Mutating an antibody Fv against a Burkholderiales DUF3168 protein

The target is a DUF3168 domain-containing protein from Burkholderiales: MANSAEAIVFAALKSLVPNSDGTFRVYPDVAPAGVARPYITYQAVGGPSPNYLNNTVDLQNARMQVNVWADSRSVANSIMQAAIAALAGPAIKATTIGAPVSTYEADTKLYGSREDFSIWFYP

The starting antibody Fv has these heavy and light variable domains: VH: QVQLQQSGPRLVRPSQTLSLTCAISGDSVSKRYSDWSWIRQSPSRGLEWLGRTLQLSRQFNYYAVSVKSRITVNPDTSRNQFTLQLNSVTPEDTALYYCARNGTDDEPGDYFEYWGQGTLVTVSS VL: QSALTQPASVSGSPGQSITISCTGTSSDPGYDLLVSWYQQHPDKAPKVLLYDDTDRPSGVSSRFSGSKSGNTASLTISGLQAEDQADYHCSSLDSNNLWVFGGGTKLTVL

A model of the two together, with the target as the first chain:
């Protein structure tokens, strides 16, 4: 699968959360146990079936939920603003769906920021 | 131990640009997730956050709405410092200016742990 | 007016407890106001007392405690001492990812 919304999200966001060994803390669905903070998760949460007036059936849409998790509210918010700039910028032109929503995991003291994106891509 | 040392002029004439420098020791201005702010204080306004530069994949800057059209905050990696430029100053910009860093040595935080010594800047003819 | 509202002044006698409030104007669904508190003596830079509403940095007296109810955070100083006479500021990150300070509260120890 050369092109997917998941691959677009990973490629656009990985540099926000790099590890020293050249890997990145961007994960589909759920992060591994014990992952260093901050990290990003993403998941597909829907998207329209492409029935287009101009016969562009190869063009697909996904609604991608992105979560940023960090040890502070300011870092979570700032990484999310950078993520919006990357995904909604001229290269990808994703559309944000609503404003970012603040979340919090009390057991781990993790501050979350969640945003959904409408992303167009060619599979 | 992080320390912040400020420098810059104490008197600036109206319509000129106010430029201040904050030299950093014990940490790096380019450390990922580090967040470096300018804050000022006056009797009429109390503490007023002006802007910050944040290191992520690149530098990201945030500015208070009240000064956004006039302010620039720049990191300087080679000198391990960051600067404030505030254009077109008026007497209302007279204040004690601080630089500050969020969080502790080891991790970012939602508070200003380290503060410079302060620079009182007067804007007058 | 700042987005964080504090009383202009409070007073108390040695040994009493006093509380300073900090009320945010943002109540956007899904945004949690997190408040930090600073003590400032004359001619000194502010010093953090509390962050994340209730957390106390190493070296800060347990006489300083915090709480939050709705969009109002509170700083409580128990066992008031003469050296507690200072200005107290609250701060938070607003819903637009910009820092804001409250107007400050002058505490007088009688």
């Amino acid at each position: 699968m050369a092109n997917s919304a998941e691959a677009i999200v990973f490629a656009a966001l990985k540099s926000l959360v790099p590890n020293s060994d050249g890997t990145f803390r961007v994960y589909p669905d759920v992060a591994p146990a014990g992952v260093a903070r901050p990290y990003i998760t993403y998941q597909a949460v829907g998207g329209p079936s492409p029935n287009y007036l101009n016969n562009t059936v190869d063009l697909q849409n996904a609604r991608m939920q992105v979560n940023v998790w960090a040890d502070s509210r300011s870092v979570a918010n700032s990484i999310m603003q950078a993520a919006i700039a990357a995904l909604a910028g001229p290269a990808i032109k994703a559309t944000t769906i609503g404003a970012p929503v603040s979340t919090y995991e009390a057991d781990t003291k993790l501050y979350g920021s969640r945003e959904d994106f409408s992303i167009w891509f060619y599979p | 131990q992080v320390q912040l040392q400020q420098s810059g002029p104490r008197l600036v004439r109206p319509s000129q640009t106010l430029s201040l420098t904050c030299a950093i020791s014990g940490d790096s201005v380019s450390k990922r997730y580090s967040d470096w702010s300018w804050i000022r204080q006056s009797p009429s306004r109390g503490l007023e956050w002006l802007g910050r530069t944040l290191q992520l994949s690149r530098q990201f800057n945030y500015y208070a709405v009240s000064v956004k059209s006039r302010i620039t905050v720049n990191p300087d990696t080679s000198r391990n410092q960051f600067t404030l430029q505030l254009n077109s100053v008026t007497p209302e910009d007279t204040a004690l200016y601080y630089c500050a860093r969020n969080g502790t040595d080891d991790e970012p935080g939602d508070y200003f742990e380290y503060w410079g010594q302060g620079t009182l800047v007067t804007v007058s003819s | 007016q700042s987005a964080l509202t504090q009383p202009a002044s409070v007073s108390g006698s040695p040994g009493q407890s006093i509380t300073i409030s900090c009320t945010g104007t943002s109540s956007d669904p899904g945004y949690d106001l997190l408040v930090s508190w600073y003590q400032q003596h004359p001619d000194k830079a502010p010093k953090v007392l509390l962050y994340d509403d209730t957390d106390r940095p190493s070296g800060v007296s347990s006489r300083f405690s915090g709480s939050k109810s709705g969009n109002t955070a509170s700083l409580t100083i128990s066992g008031l001492q003469a050296e507690d006479q200072a200005d107290y500021h609250c701060s938070s990150l607003d819903s637009n990812n910009l820092w804001v300070f409250g107007g400050g509260t002058k505490l007088t120890v009688l």

Antibody residues carry the prefix H: or L:, and target residues have none. Numbering runs sequentially along each chain, not by an antibody convention. Structures and effects on binding alike are a prediction model's estimates, not measurements.

The site centers on the target helix running through R73 to A82. At the start, H:D110 hydrogen bonds to the backbone of R73 and S74, L:N97 hydrogen bonds to S78, and H:L54, H:L56 and H:F60 of CDR-H2 lie along the helix. On one flank, the heavy chain meets S15, L16, P18 and P38. On the other, the light chain reaches the strand residues K109 and Y111.

1. With L:L34F/L:W99F, predicted binding is improved over the start. In CDR-L1, L:L34 touches only Y111, whereas phenylalanine reaches Y104 as well, and its ring plausibly suits these tyrosines. L:W99 only grazes S74, and its smaller replacement makes no lasting contact. CDR-H2 also shifts against the target, so neither mutation can take the credit alone. Both enter the working design, the best so far and the base for the next mutations.

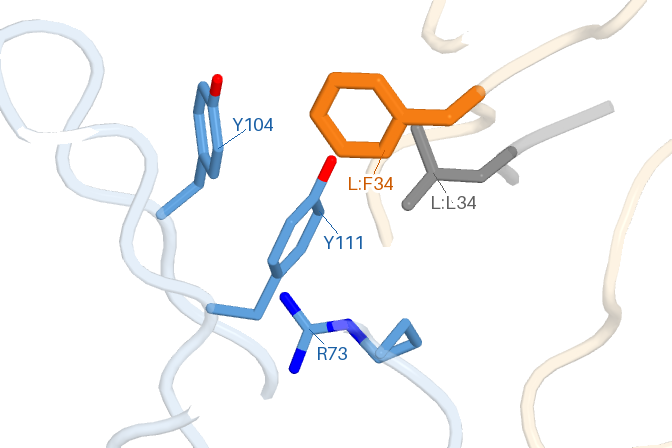
L:L34F, with the old side chain in gray, the new one in orange, and target residues R73, Y104 and Y111 in blue. These views use one predicted model apiece and draw its polar contacts as dashes; a bond that most other predictions lack is treated as absent in the text.

2. H:F60S/L:N97W is expected to hurt. H:F60 rests against S78 and A82, contacts that serine gives up. In CDR-L3, L:N97 hydrogen bonds to N77, S78 and the backbone of S74, while tryptophan leans on N77 and Q81 without those bonds. Either the lost nonpolar cover or the lost polar fit could be responsible, and both mutations are dropped.

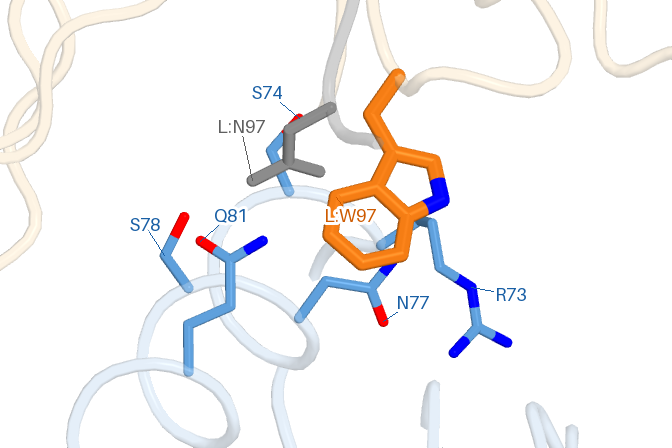
L:N97W beside target residues S74, N77, S78 and Q81.

3. Computed binding goes down with H:F60W/L:Y31W/L:F34L. Tryptophan at H:60 keeps A82 but trades S78 for Q81. At L:31, it loses the tyrosine's contacts with R73 and S102, and leucine at L:34 no longer reaches Y104. The larger rings may fit less well, but their effects cannot be separated from the reversion. The working design stands.

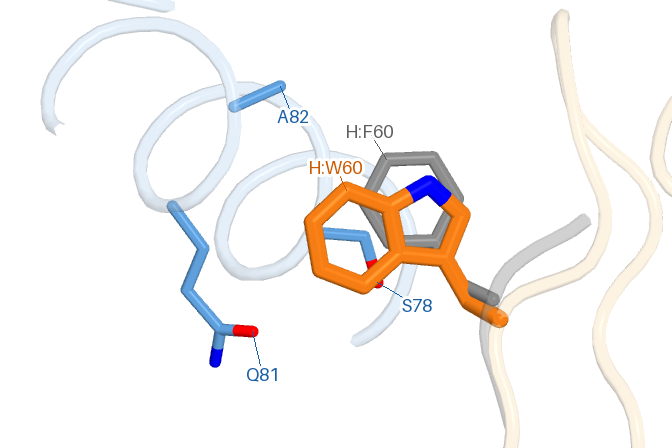
H:F60W with target residues S78, Q81 and A82.

4. H:Y33G is favored by the calculation. This CDR-H1 tyrosine hydrogen bonds to R25 and lies against P38, whereas glycine has no side chain and holds no contact with the target. The contacts do not explain the gain, though glycine may let the loop adopt a less strained shape. The mutation joins the working design.

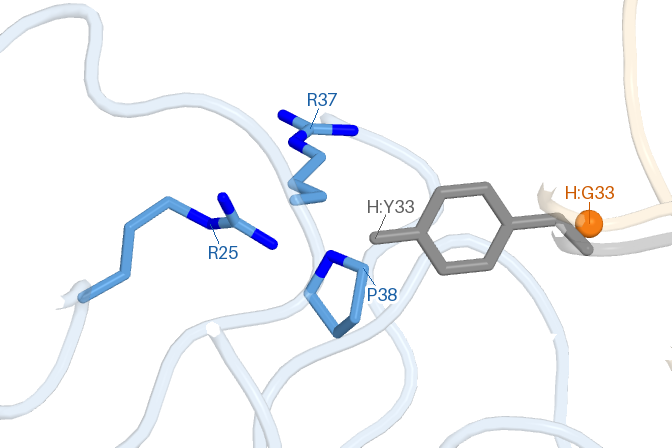
H:Y33G near target residues R25, R37 and P38.

5. Predicted binding is reduced by H:F60V. Phenylalanine spans S78 and A82, one helical turn apart, but valine merely brushes S78. Elsewhere, H:L54 and H:D110 lose their packing against S74, and H:S57 its packing against L16. Because the mutation comes alone, it suggests that this position needs the ring's reach and shape as well as hydrophobicity. H:F60 stays.

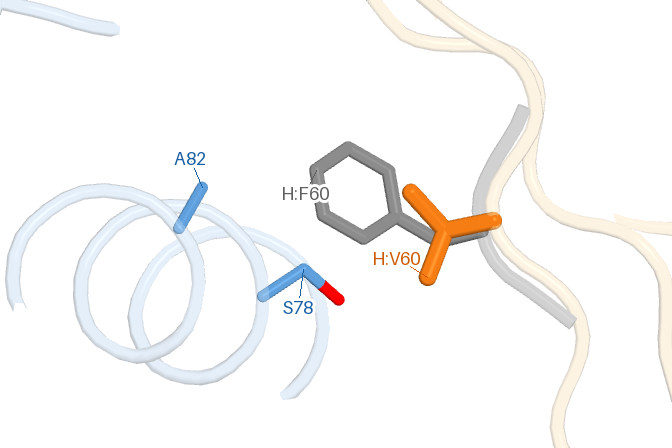
H:F60V opposite target residues S78 and A82.

6. The calculation disfavors H:S57I/H:F60T. In CDR-H2, H:S57 touches L16 and P18 and hydrogen bonds to the L16 backbone; isoleucine retains only P18. Threonine at H:60, like valine, scarcely reaches S78, and L:N97 loses its hydrogen bond to that residue. Given design 5, removing the ring could account for the result, leaving the effect of isoleucine uncertain. Neither mutation is kept.

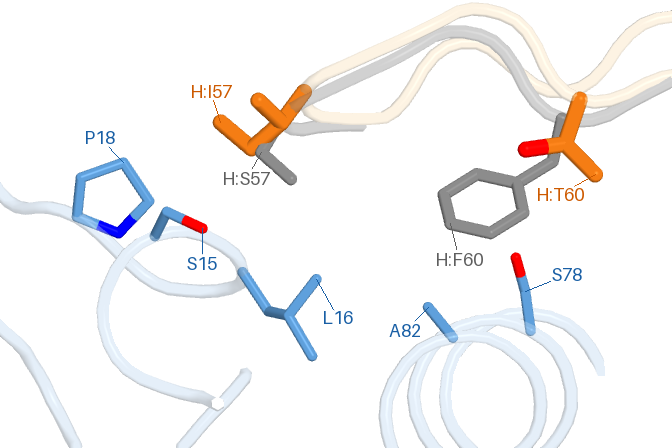
H:S57I/H:F60T with target residues L16, P18, S78 and A82.

7. Computed binding goes up with H:R32F/H:S57T/L:F34L. In the working design, H:R32 of CDR-H1 has no stable partner, while phenylalanine settles against P38, a common pairing of aromatic ring and proline. Threonine at H:57 keeps L16 and P18 but lacks the backbone hydrogen bond. Leucine at L:34 leaves Y104 and Y111 for R73. The new nonpolar contact may contribute, although no mutation is tested alone here. All three are carried forward.

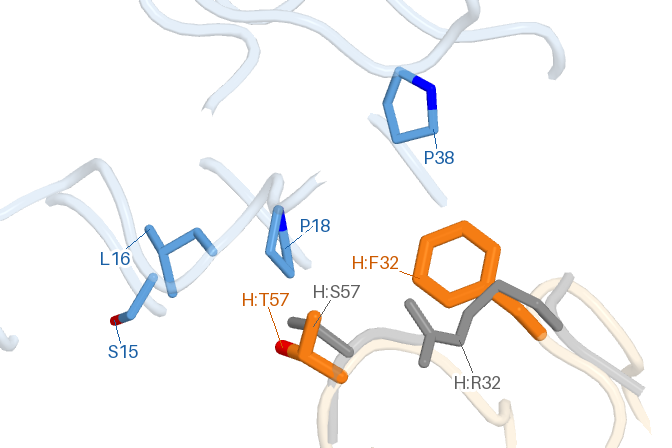
H:R32F/H:S57T with target residues S15, L16, P18 and P38.

8. With H:L56F/L:L93V, predicted binding is greatly reduced. H:L56 sits on the hydrophobic pair V75 and I79, and phenylalanine keeps both while adding P38. In CDR-L3, L:L93 lies against R73, but the shorter valine only skims R73 and S74, and L:L34 also moves from R73 to Y111. Looser packing around R73 or crowding at H:56 could be the cause, though the contacts do not clearly explain so large a drop. Both leucines remain.

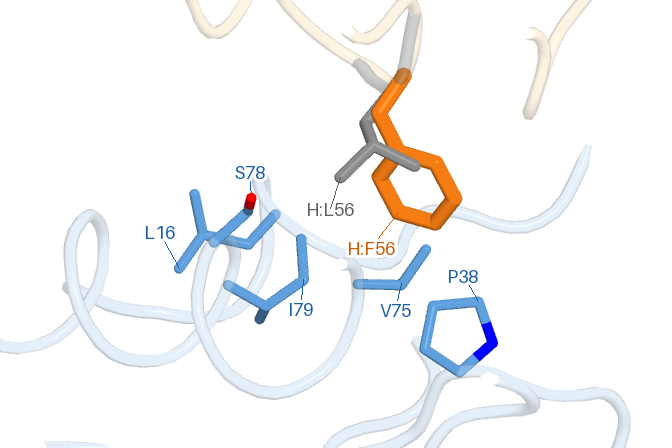
H:L56F among target residues L16, P38, V75, S78 and I79.

9. L:D52W/L:D55Y is strongly disfavored by the calculation. In CDR-L2, L:D52 touches and hydrogen bonds to Y111, and L:D55 forms a salt bridge with K109. Tryptophan still bonds to Y111 and spreads over Y104, A106 and K109, while tyrosine rests on K109 without balancing its charge. The added surface probably cannot make up for removing negative charge beside the lysine, and the bulk may itself be costly. The working design keeps both aspartates.

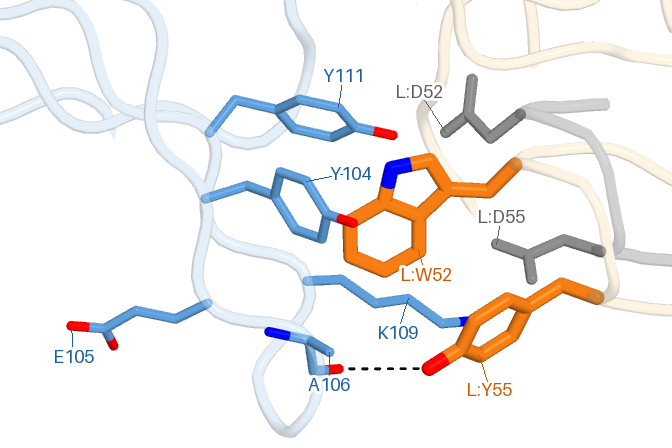
L:D52W/L:D55Y with target residues Y104, A106, K109 and Y111.

10. H:F32V/L:L93F/L:S95F lowers computed binding. Valine at H:32 loses P38. Phenylalanine at L:93 keeps R73 and adds S74, and L:95 goes from a glancing contact with N77 to a backbone hydrogen bond. However, L:Y31 comes away from R73 and L:N97 loses its packing against N77, so the new rings may be displacing their neighbors. The cause remains unresolved, and the set is discarded.

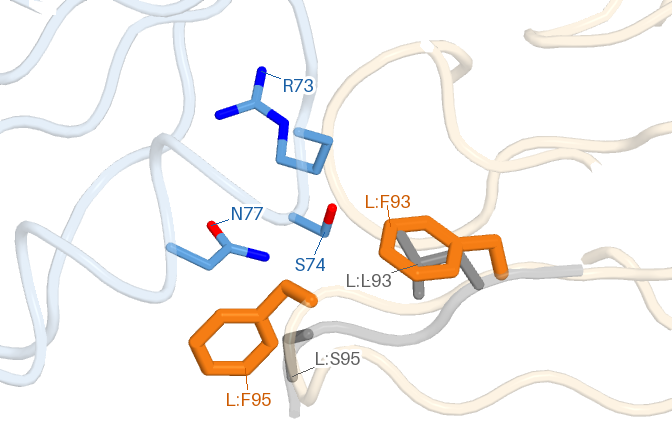
L:L93F/L:S95F beside target residues R73, S74 and N77.

11. Predicted binding is essentially unchanged by L:Y31R. The CDR-L1 tyrosine touches R73, while arginine finds no lasting partner, and L:L34 picks up Y111. The tyrosine's contact seems either minor or easily compensated. The working design retains L:Y31.

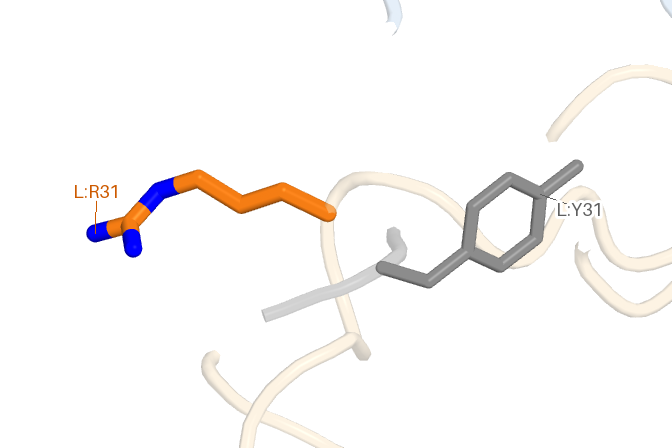
L:Y31R, with the old binder laid onto the new pose and no target residue near enough to draw.

12. H:T57V makes little difference to computed binding. Valine resembles threonine in shape, with a methyl in place of the hydroxyl, and it touches L16 and P18 just as threonine does. The hydroxyl therefore appears dispensable. With no gain to carry forward, H:T57 stays.

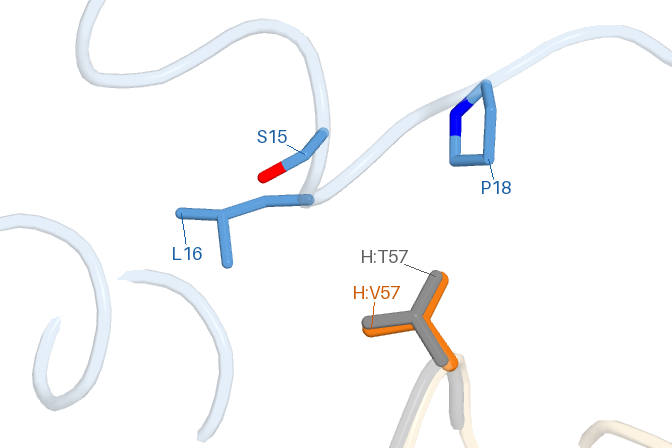
H:T57V next to target residues S15, L16 and P18.

13. L:N97H is expected to hurt binding. The asparagine amide can both donate and accept hydrogen bonds, and it engages N77, S78 and the S74 backbone. Histidine touches N77 and S78 but makes none of these bonds. Tryptophan loses them too in design 2, which suggests that the compact amide matters. In addition, H:E107 comes close to the like-charged D71, and L:Y31 leaves R73. The asparagine is kept.

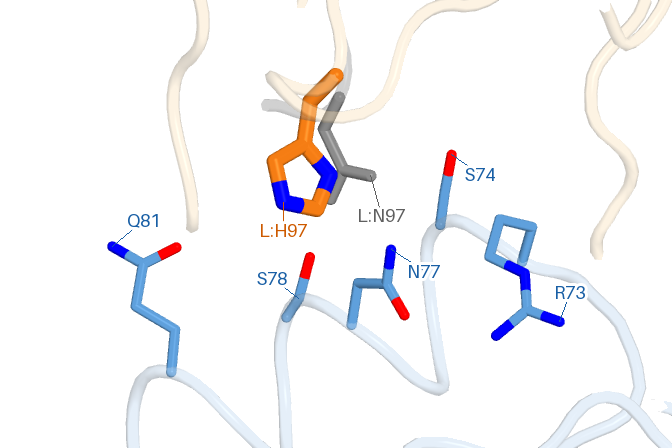
L:N97H with target residues S74, N77, S78 and Q81.

14. H:F32D/H:T57S leaves predicted binding about the same. Aspartate gives up P38, while serine loses P18, keeps L16 and regains the hydrogen bond to its backbone. The changes may offset each other, or both may be small, which cautions against crediting design 7 to H:F32 alone. Neither is adopted.

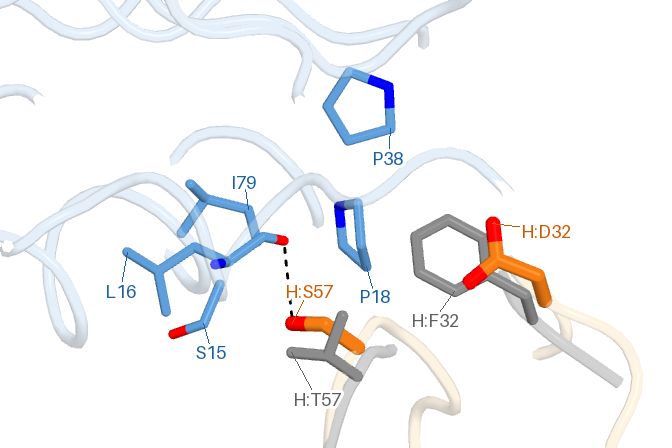
H:F32D/H:T57S near target residues L16, P18, P38 and I79.

Design 7 is the best overall, with a confidently modelled interface and predicted binding far better than at the start. It carries H:R32F/H:Y33G/H:S57T/L:W99F, since L:34 has returned to leucine.

Its sequences are: VH: QVQLQQSGPRLVRPSQTLSLTCAISGDSVSKFGSDWSWIRQSPSRGLEWLGRTLQLTRQFNYYAVSVKSRITVNPDTSRNQFTLQLNSVTPEDTALYYCARNGTDDEPGDYFEYWGQGTLVTVSS VL: QSALTQPASVSGSPGQSITISCTGTSSDPGYDLLVSWYQQHPDKAPKVLLYDDTDRPSGVSSRFSGSKSGNTASLTISGLQAEDQADYHCSSLDSNNLFVFGGGTKLTVL

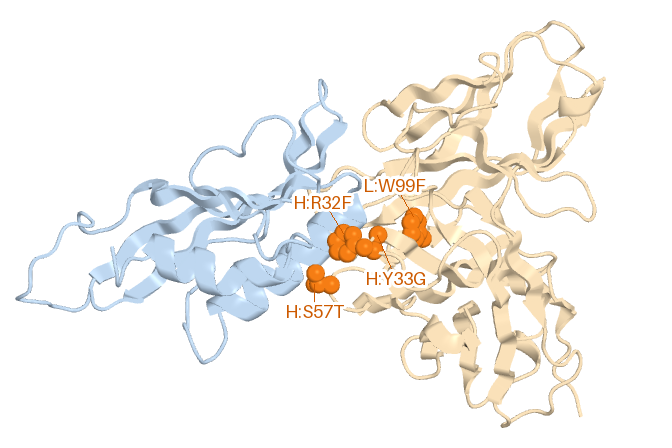
The final complex, with the target in pale blue, the antibody in pale orange and the side chains that differ from the start as orange spheres.

The predictions favor a binder that meets this target's helix with closely fitted side chains. The clearest evidence supports phenylalanine at H:60, covering S78 and A82, and asparagine at L:97, hydrogen bonding to S74, N77 and S78. Combined mutations point less directly to leucine at H:56 against V75 and I79, leucine at L:93 against R73, and aspartates at L:52 and L:55 facing Y111 and K109. H:D110 bonds to the start of the helix in both the starting and final models, but its importance is untested.

On the flanks, the calculation prefers glycine to tyrosine at H:33, accepts threonine or valine at H:57, and tolerates arginine at L:31. It shows no firm requirement at H:32 or L:34. The predictions argue against shrinking H:F60, replacing the L:N97 amide with a ring, or exchanging the CDR-L2 acidic pair for bulky aromatics, even when those touch more of the target.